User: A lone arginine stands out among the hydrophobic, polar and acidic residues of this site on a Leotiomyceta protein, the ubiquitin 3 binding protein But2 C-terminal domain-containing protein.

Target: MLFSTTSLLALAATALASPARRAETVCPAATTLEYAQRVVYAYAQTAPGATYAAFESIPFGVGGKSGACTTVIIPDGTGCQIPVGTTGNGVVQFGTETRQAFSQVTGQYETFPNGTSLIRTNVTLGVRNLVPVPFTFTGEVYLDFNSDCDIYAVRAYAQVPTKVLEQEFQLAGIPIAACTDLPV

Starting minibinder: QRRRFRRRLREAREARKKLEEKKSQYDDFEYLVAKRFVDFAIAYFALRAGGDSATEAFKRVADKINKEDFSQFEKPALIFALAFLEIFLQQ

Modelled complex:
């Protein structure tokens, strides 16, 4: 009688290895690291169109590039969030455009078990590596991956005065979400 | 100091000339973005060298940016890059 206790134990063991466990998996750290490194790689490209192609190869956007990817700049590590993109396509465009203003981007990487990776950046301004301007700032860029390994959020912490950035964006007529009065 | 901004203006104008010499290293979109960044940096440094405060110069450059057609270019990326340059130079 195969419906005996032995068969129930075998079915329970099979159920423990079932697809339901895989449906709750977090994007593996090795995968989030690979794509974090590819962001820095994209900022190093010099061939025509290579920056865009590199950013396009990164899974920005839930379910594809037309999908959601909230991209914000967070000055001084505060709750002030300056939105610079809302879709995967927007992130690709923002990266491709900012590449033209950067002569060098280097990074150190950390991964977290929740499907987030961190790039600790050093960014040198310029017009690509053709015309470097000797000004460097640091940043901490968090890439938040969902269980499908799509990037749904980019949180870019930048070492800049929050009030100056807010004033400059307001002077340019670009909408800015109200900054919270978090500790500076 | 106006002398610091005159030097930055010369550097930006040299960058603009070098961009044209190396134009083949860009696709059309990349070139347009790089050219816009350099042209607006030149305008900013010219205004600062002429005596404008950081706020006055940035507002006037932002007004020029707002008159341009950016249908394929996001203003936030350009403003972000120019704002960082201004902030860093004031430190």
């Amino acid at each position: 009688m195969l419906f005996s206790t032995t068969s129930l134990l075998a079915l329970a063991a099979t159920a423990l290895a079932s697809p339901a466990r895989r449906a709750e998996t977090v994007c593996p750290a090795a995968t989030t690291l690979e794509y974090a490194q590819r962001v820095v790689y994209a900022y190093a490209q010099t061939a025509p169109g290579a920056t865009y192609a590199a950013f396009e190869s990164i899974p920005f956007g839930v379910g594809g590039k037309s999908g959601a990817c909230t991209t914000v700049i967070i000055p001084d590590g505060t709750g002030c969030q300056i939105p610079v993109g809302t879709t995967g396509n927007g992130v690709v465009q923002f990266g491709t455009e900012t590449r033209q203003a950067f002569s060098q981007v280097t990074g150190q990487y950390e991964t977290f078990p929740n499907g987030t990776s961190l790039i600790r950046t050093n960014v040198t301004l310029g017009v690509r590596n053709l015309v470097p301007v000797p000004f460097t700032f640091t940043g901490e860029v968090y890439l938040d991956f969902n269980s499908d390994c799509d990037i749904y959020a980019v949180r870019a912490y930048a070492q800049v005065p929050t009030k100056v950035l807010e004033q400059e964006f307001q002077l340019a007529g670009i909408p800015i979400a109200a900054c919270t009065d978090l500790p500076v | 100091q106006r002398r610091r901004f005159r030097r930055r203006l010369r550097e930006a104008r040299e960058a603009r000339k070098k961009l044209e010499e190396k134009k083949s290293q860009y696709d059309d979109f990349e070139y347009l973005v790089a050219k816009r960044f350099v042209d607006f940096a030149i305008a900013y440094f010219a205004l600062r060298a002429g005596g404008d405060s950081a706020t006055e110069a940035f507002k006037r450059v932002a007004d020029k940016i707002n008159k341009e057609d950016f249908s394929q270019f996001e203003k936030p990326a350009l403003i972000f890059a120019l704002a960082f340059l201004e902030i860093f130079l004031q430190q």

How do they meet?

Model: The binder's second helix lies near that arginine, target Arg128, while its fourth covers hydrophobic target residues including Val84, Phe94 and Phe135. All structures and binding changes here are computed, not measured. Each mutant is compared with the reference, the best binder so far.

User: After p.Glu30Gln + p.Ala34Ser, does binding go down?

Model: Yes, predicted binding falls sharply. In the reference, binder Glu30 forms a salt bridge with target Arg128 and hydrogen-bonds to the backbone of target Gly49, while binder Ala34 only grazes the surface. The mutant cannot be placed reliably. Losing the charge is a plausible cause, though neither edit is isolated.

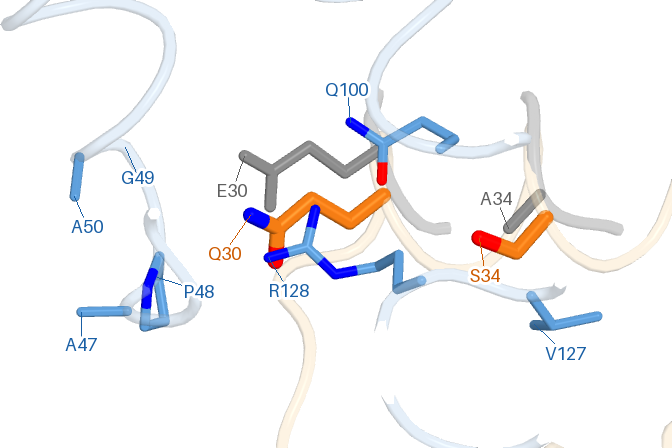
The p.Glu30Gln + p.Ala34Ser edits, with old side chains gray, new ones orange and target residues, including Gly49 and Arg128, blue. In every panel, a dashed line is a polar contact in that particular model; the text follows the consensus of the predictions, so the two can differ.

User: Give me a call on p.Arg8Lys + p.Phe80His: keep, cut, or indifferent?

Model: Cut; modelled binding worsens. Binder position 8 hardly participates. Binder His80 retains phenylalanine's contact with target Ile73 and adds Phe169, but neighboring contacts with target Val84 and Ile174 are lost. A polar ring may suit this oily patch poorly.

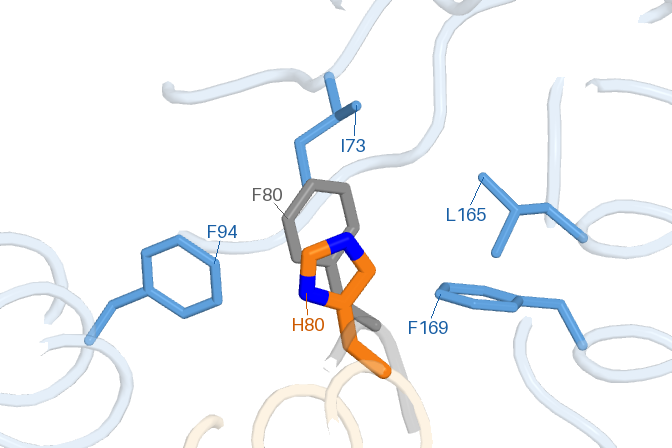
The p.Phe80His edit with target Ile73, Phe94 and Phe169.

User: p.Lys22Val + p.Val33Ser: keep or toss?

Model: Keep; predicted binding improves, making this the reference. Binder Val22 eases away from target Leu130, and binder Ser33 stays against target Glu97 while leaving Gln100. The fourth helix gains contacts with target Gln93, Phe94 and Glu168 but loses a hydrogen bond to Glu97. Smaller side chains may let the binder settle differently.

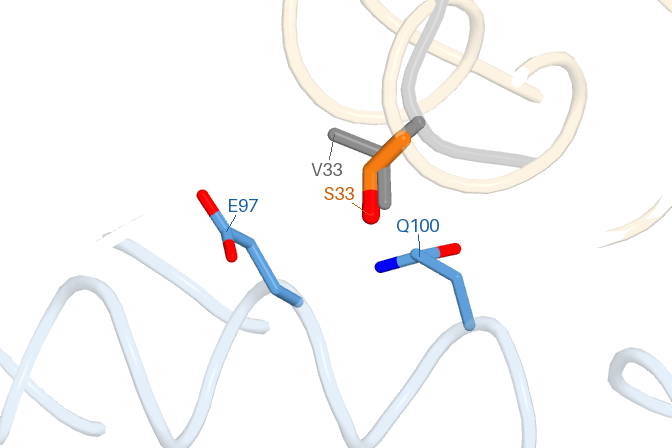
The p.Val33Ser edit with target Glu97 and Gln100.

User: How does binding shift, if at all, with p.Pro76Arg + p.Ala83Tyr?

Model: It is predicted to shift downward. Binder Arg76 and Tyr83 hydrogen-bond to the target backbone at Pro83 and Pro161, respectively, but proline's contact with target Val84 disappears. The new bonds apparently cannot offset the cost of bulkier residues.

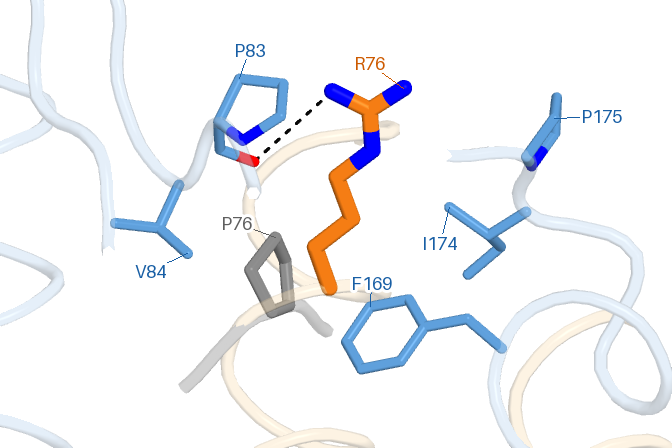
The p.Pro76Arg edit with target Pro83, Val84 and Ile174.

User: Does p.Gln72Ala + p.Pro76Lys make the association less stable?

Model: Yes, the modelled association weakens. Binder Gln72 has little contact to lose. Binder Lys76 bonds to the backbone of target Pro83 but gives up proline's fit against target Val84 and Ile174, which seem to prefer a compact, nonpolar partner.

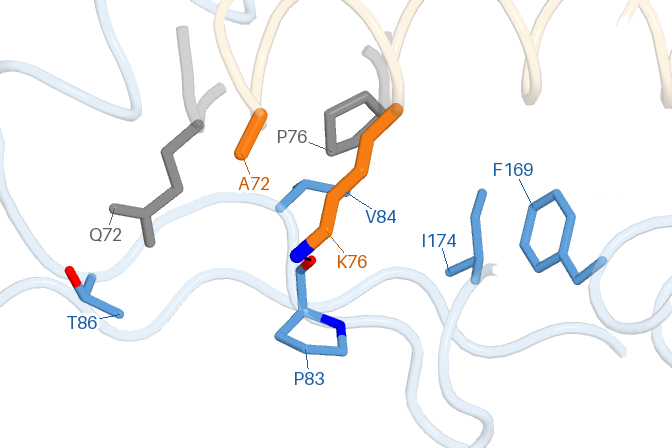
The p.Gln72Ala + p.Pro76Lys edits with target Val84, Thr86 and Ile174.

User: Can p.Glu86Arg be regarded as beneficial?

Model: No, it is predicted to be inconsequential. Binder Glu86 sits near the like-charged target Glu168, whereas arginine forms a salt bridge there and a hydrogen bond to target Gln167. Contacts lost elsewhere, including with target Pro48 and Val133, may cancel the benefit.

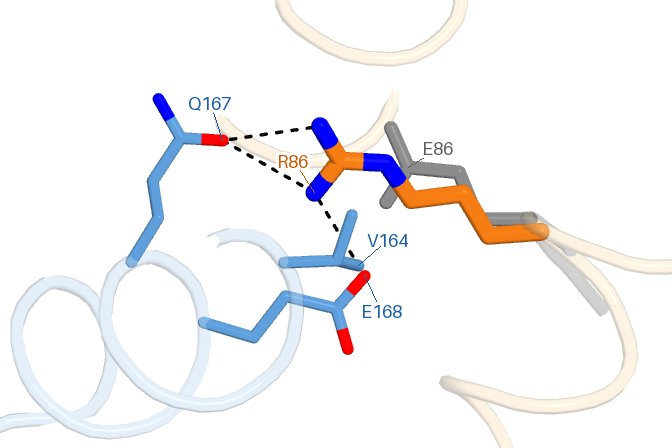
The p.Glu86Arg edit with target Val164, Gln167 and Glu168.

User: After p.Phe29Trp + p.Ser71Gly, does binding go down?

Model: No, predicted binding stays about level. Binder Trp29 loses phenylalanine's contacts with target Thr96 and Glu97, and binder position 71 remains marginal. New hydrogen bonds elsewhere, to target Arg128 and Glu97, may compensate.

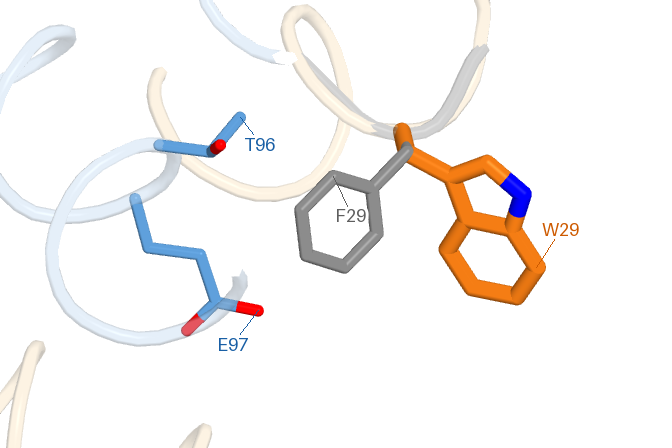
The p.Phe29Trp edit with target Thr96 and Glu97.

User: Your call on p.Ser33Lys + p.Leu82Thr: keep, cut, or indifferent?

Model: Cut; computed binding worsens greatly. Binder Lys33 still meets target Glu97, and binder position 82 still just brushes target Glu168. However, binder Phe29 and Glu30 lose contact with target Glu97 and Pro48, respectively. Lysine may crowd this spot, although the contacts hardly explain so large a drop.

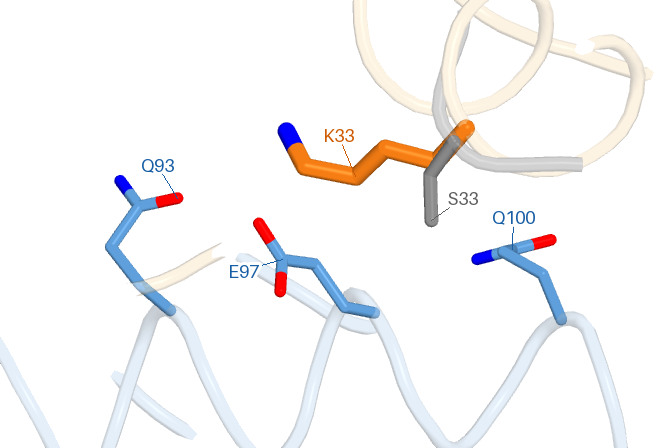
The p.Ser33Lys edit with target Gln93, Glu97 and Gln100.

User: p.Phe73Gln + p.Gln90Glu: keep or toss?

Model: Keep; predicted binding improves, and this mutant becomes the reference. Binder Phe73 rests against target Gly85, Gly90 and Gln93, whereas glutamine only skims Gln93. Binder position 90 makes no lasting contact either way. Hydrogen bonds appear from binder Gln25 to target Arg128 and from binder Ser33 to target Glu97. These may help, but neither edit can be credited alone.

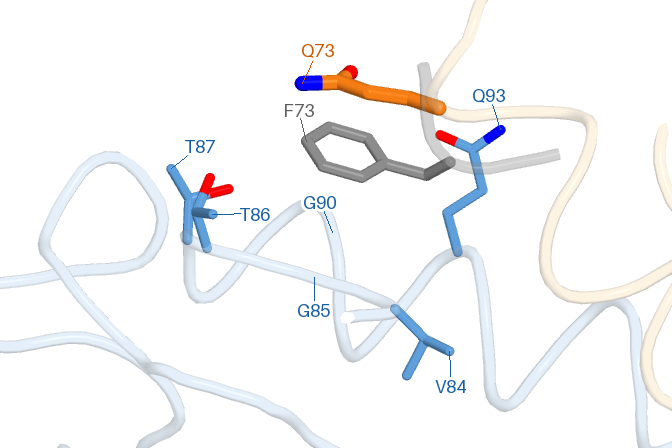
The p.Phe73Gln edit with target Gly85, Gly90 and Gln93.

User: How does binding shift, if at all, with p.Glu30Asp + p.Glu86Gln?

Model: It shifts steeply downward in the prediction. Binder Asp30 keeps the bond to target Gly49 but loses target Gln100 and the Arg128 salt bridge. Binder Gln86 replaces a repulsion with a hydrogen bond to target Glu168. The likelier problem is aspartate's shorter reach, suggesting that charge alone is insufficient.

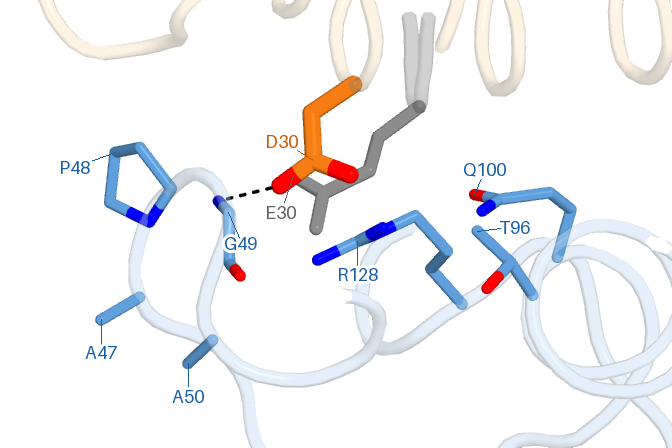
The p.Glu30Asp edit with target Gly49, Gln100 and Arg128.

User: Does p.Glu11Val + p.Ala77Asn make the association less stable?

Model: Yes, it is expected to be much less stable. Binder position 11 stays peripheral. Binder Asn77 remains against target Phe94 and hydrogen-bonds to Glu97, which alanine simply touches, but binder Gln25 and Ser33 lose their hydrogen bonds. The larger residue may push the surfaces out of alignment.

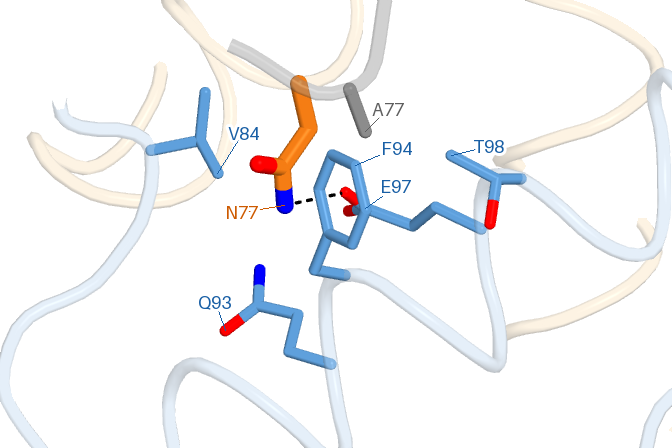
The p.Ala77Asn edit with target Phe94 and Glu97.

User: Is p.Phe58Gln + p.Leu82Phe beneficial for engaging the target?

Model: No, modelled binding is about the same. Binder Gln58 trades the ring's contacts with target Glu168 and Leu171 for a hydrogen bond to Gln167, apparently an even exchange. Binder position 82 stays at the fringe.

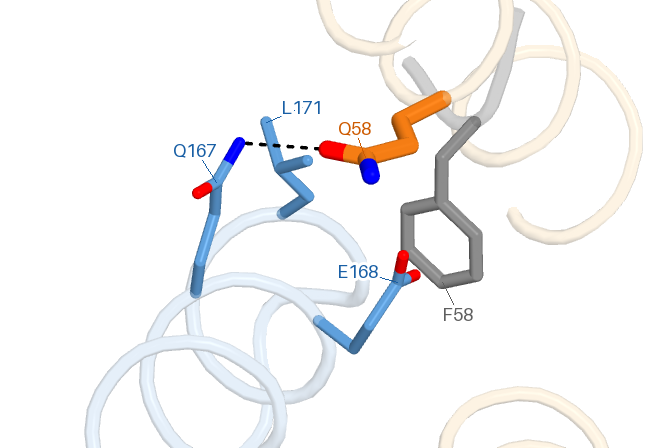
The p.Phe58Gln edit with target Gln167, Glu168 and Leu171.

User: After p.Asn66Leu, does binding go down?

Model: Yes, predicted binding drops. Binder Asn66 hydrogen-bonds to the backbone of target Ala172. Leucine touches that residue but has no polar group to make the bond, which probably contributes. More distant bonds to target Arg128 and Glu97 also vanish.

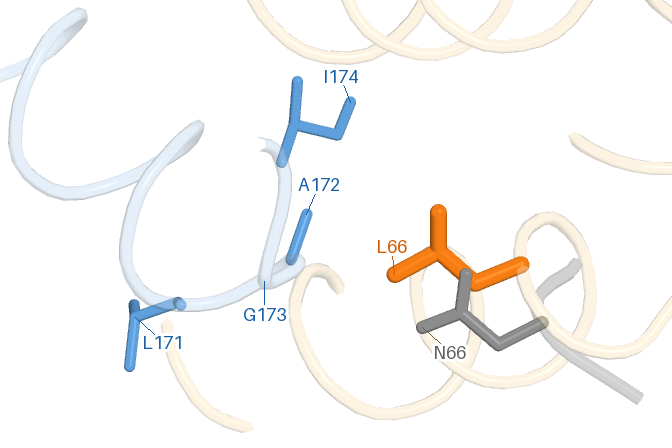
The p.Asn66Leu edit with target Leu171 and Ala172.

User: Give me a call on p.Pro76Arg alone: keep, cut, or indifferent?

Model: Cut; computed binding is far worse. Arginine retains target Ile174 and reaches Phe169 but again abandons Val84, and binder Gln25 and Ser33 lose their hydrogen bonds. With no accompanying edit, this strengthens the inference that proline's compact ring suits the spot.

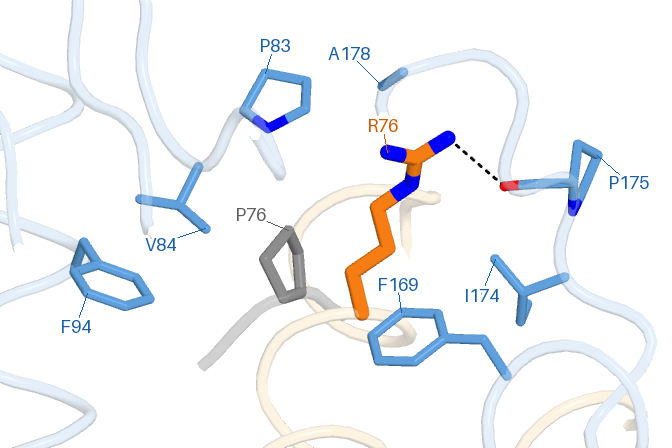
The p.Pro76Arg edit with target Val84, Phe169 and Ile174.

User: p.Phe84Leu: keep or toss?

Model: Keep; predicted binding improves greatly, and this is now the reference. Binder Leu84 preserves contacts with target Leu125, Phe135 and Phe137 while releasing Val160. Nearby, binder Phe80 leaves target Phe94 and gains Phe137 and Phe169. A smaller hydrophobic residue may let the helix seat more snugly.

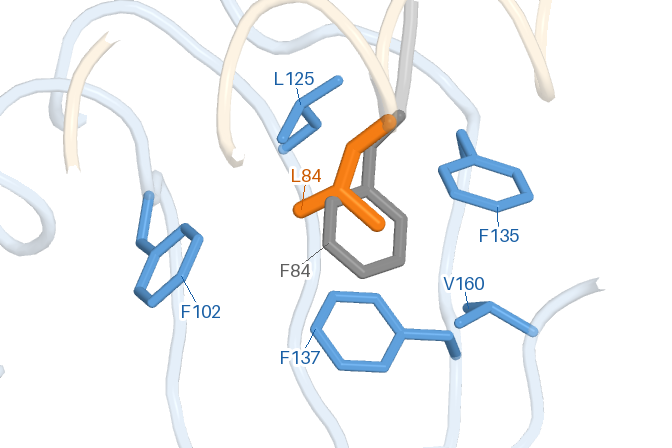
The p.Phe84Leu edit with target Leu125, Phe135, Phe137 and Val160.

User: How does binding shift, if at all, with p.Val22Asn + p.Gln91Leu?

Model: Predicted binding hardly shifts, so the reference stands. Binder Asn22 touches target Leu130 as valine does, while binder Leu91 loses glutamine's contact with target Phe135. Added contacts with target Leu130 and Val131 may balance that loss.

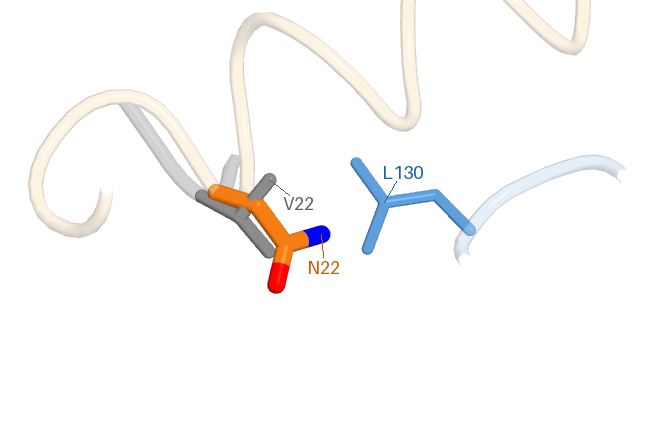
The p.Val22Asn edit with target Leu130.

User: Which design comes out best overall?

Model: The one carrying p.Lys22Val + p.Val33Ser + p.Phe73Gln + p.Phe84Leu + p.Gln90Glu. It is predicted to bind far better than the start, with a confidently modelled interface.

Final sequence: QRRRFRRRLREAREARKKLEEVKSQYDDFEYLSAKRFVDFAIAYFALRAGGDSATEAFKRVADKINKEDFSQQEKPALIFALALLEIFLEQ

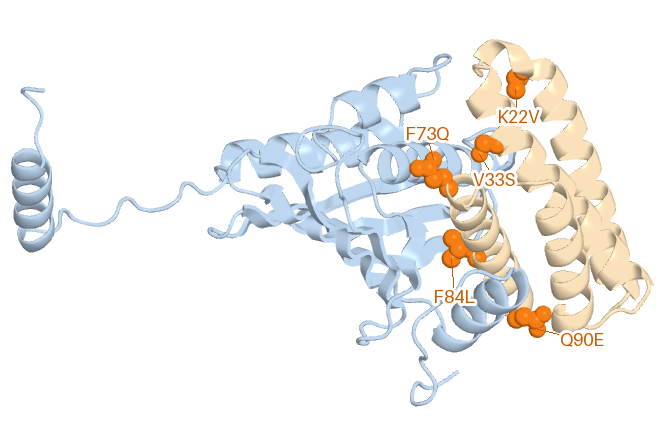
The whole final complex, with the target pale blue, the binder pale orange and side chains that differ from the start as orange spheres.

User: What does this target want from a binder?

Model: The predictions favor a hydrophobic fourth helix with carefully sized side chains. The firmest evidence, from single edits, supports binder Leu84 against target Leu125, Phe135 and Phe137, and binder Pro76 against target Val84. Paired edits also suggest keeping binder Ala77 small and Phe80 nonpolar.

Around that core, they favor polar groups with suitable reach: binder Asn66 for the backbone of target Ala172 and, judging from paired edits, binder Glu30 for target Arg128 and a small binder Ser33 beside target Glu97.

They disfavor long, positive side chains at binder positions 76 and probably 33, shortening or neutralizing binder Glu30, and removing the amide of binder Asn66. Extra polar contacts are not automatically useful, since even a new salt bridge to target Glu168 leaves predicted binding about level.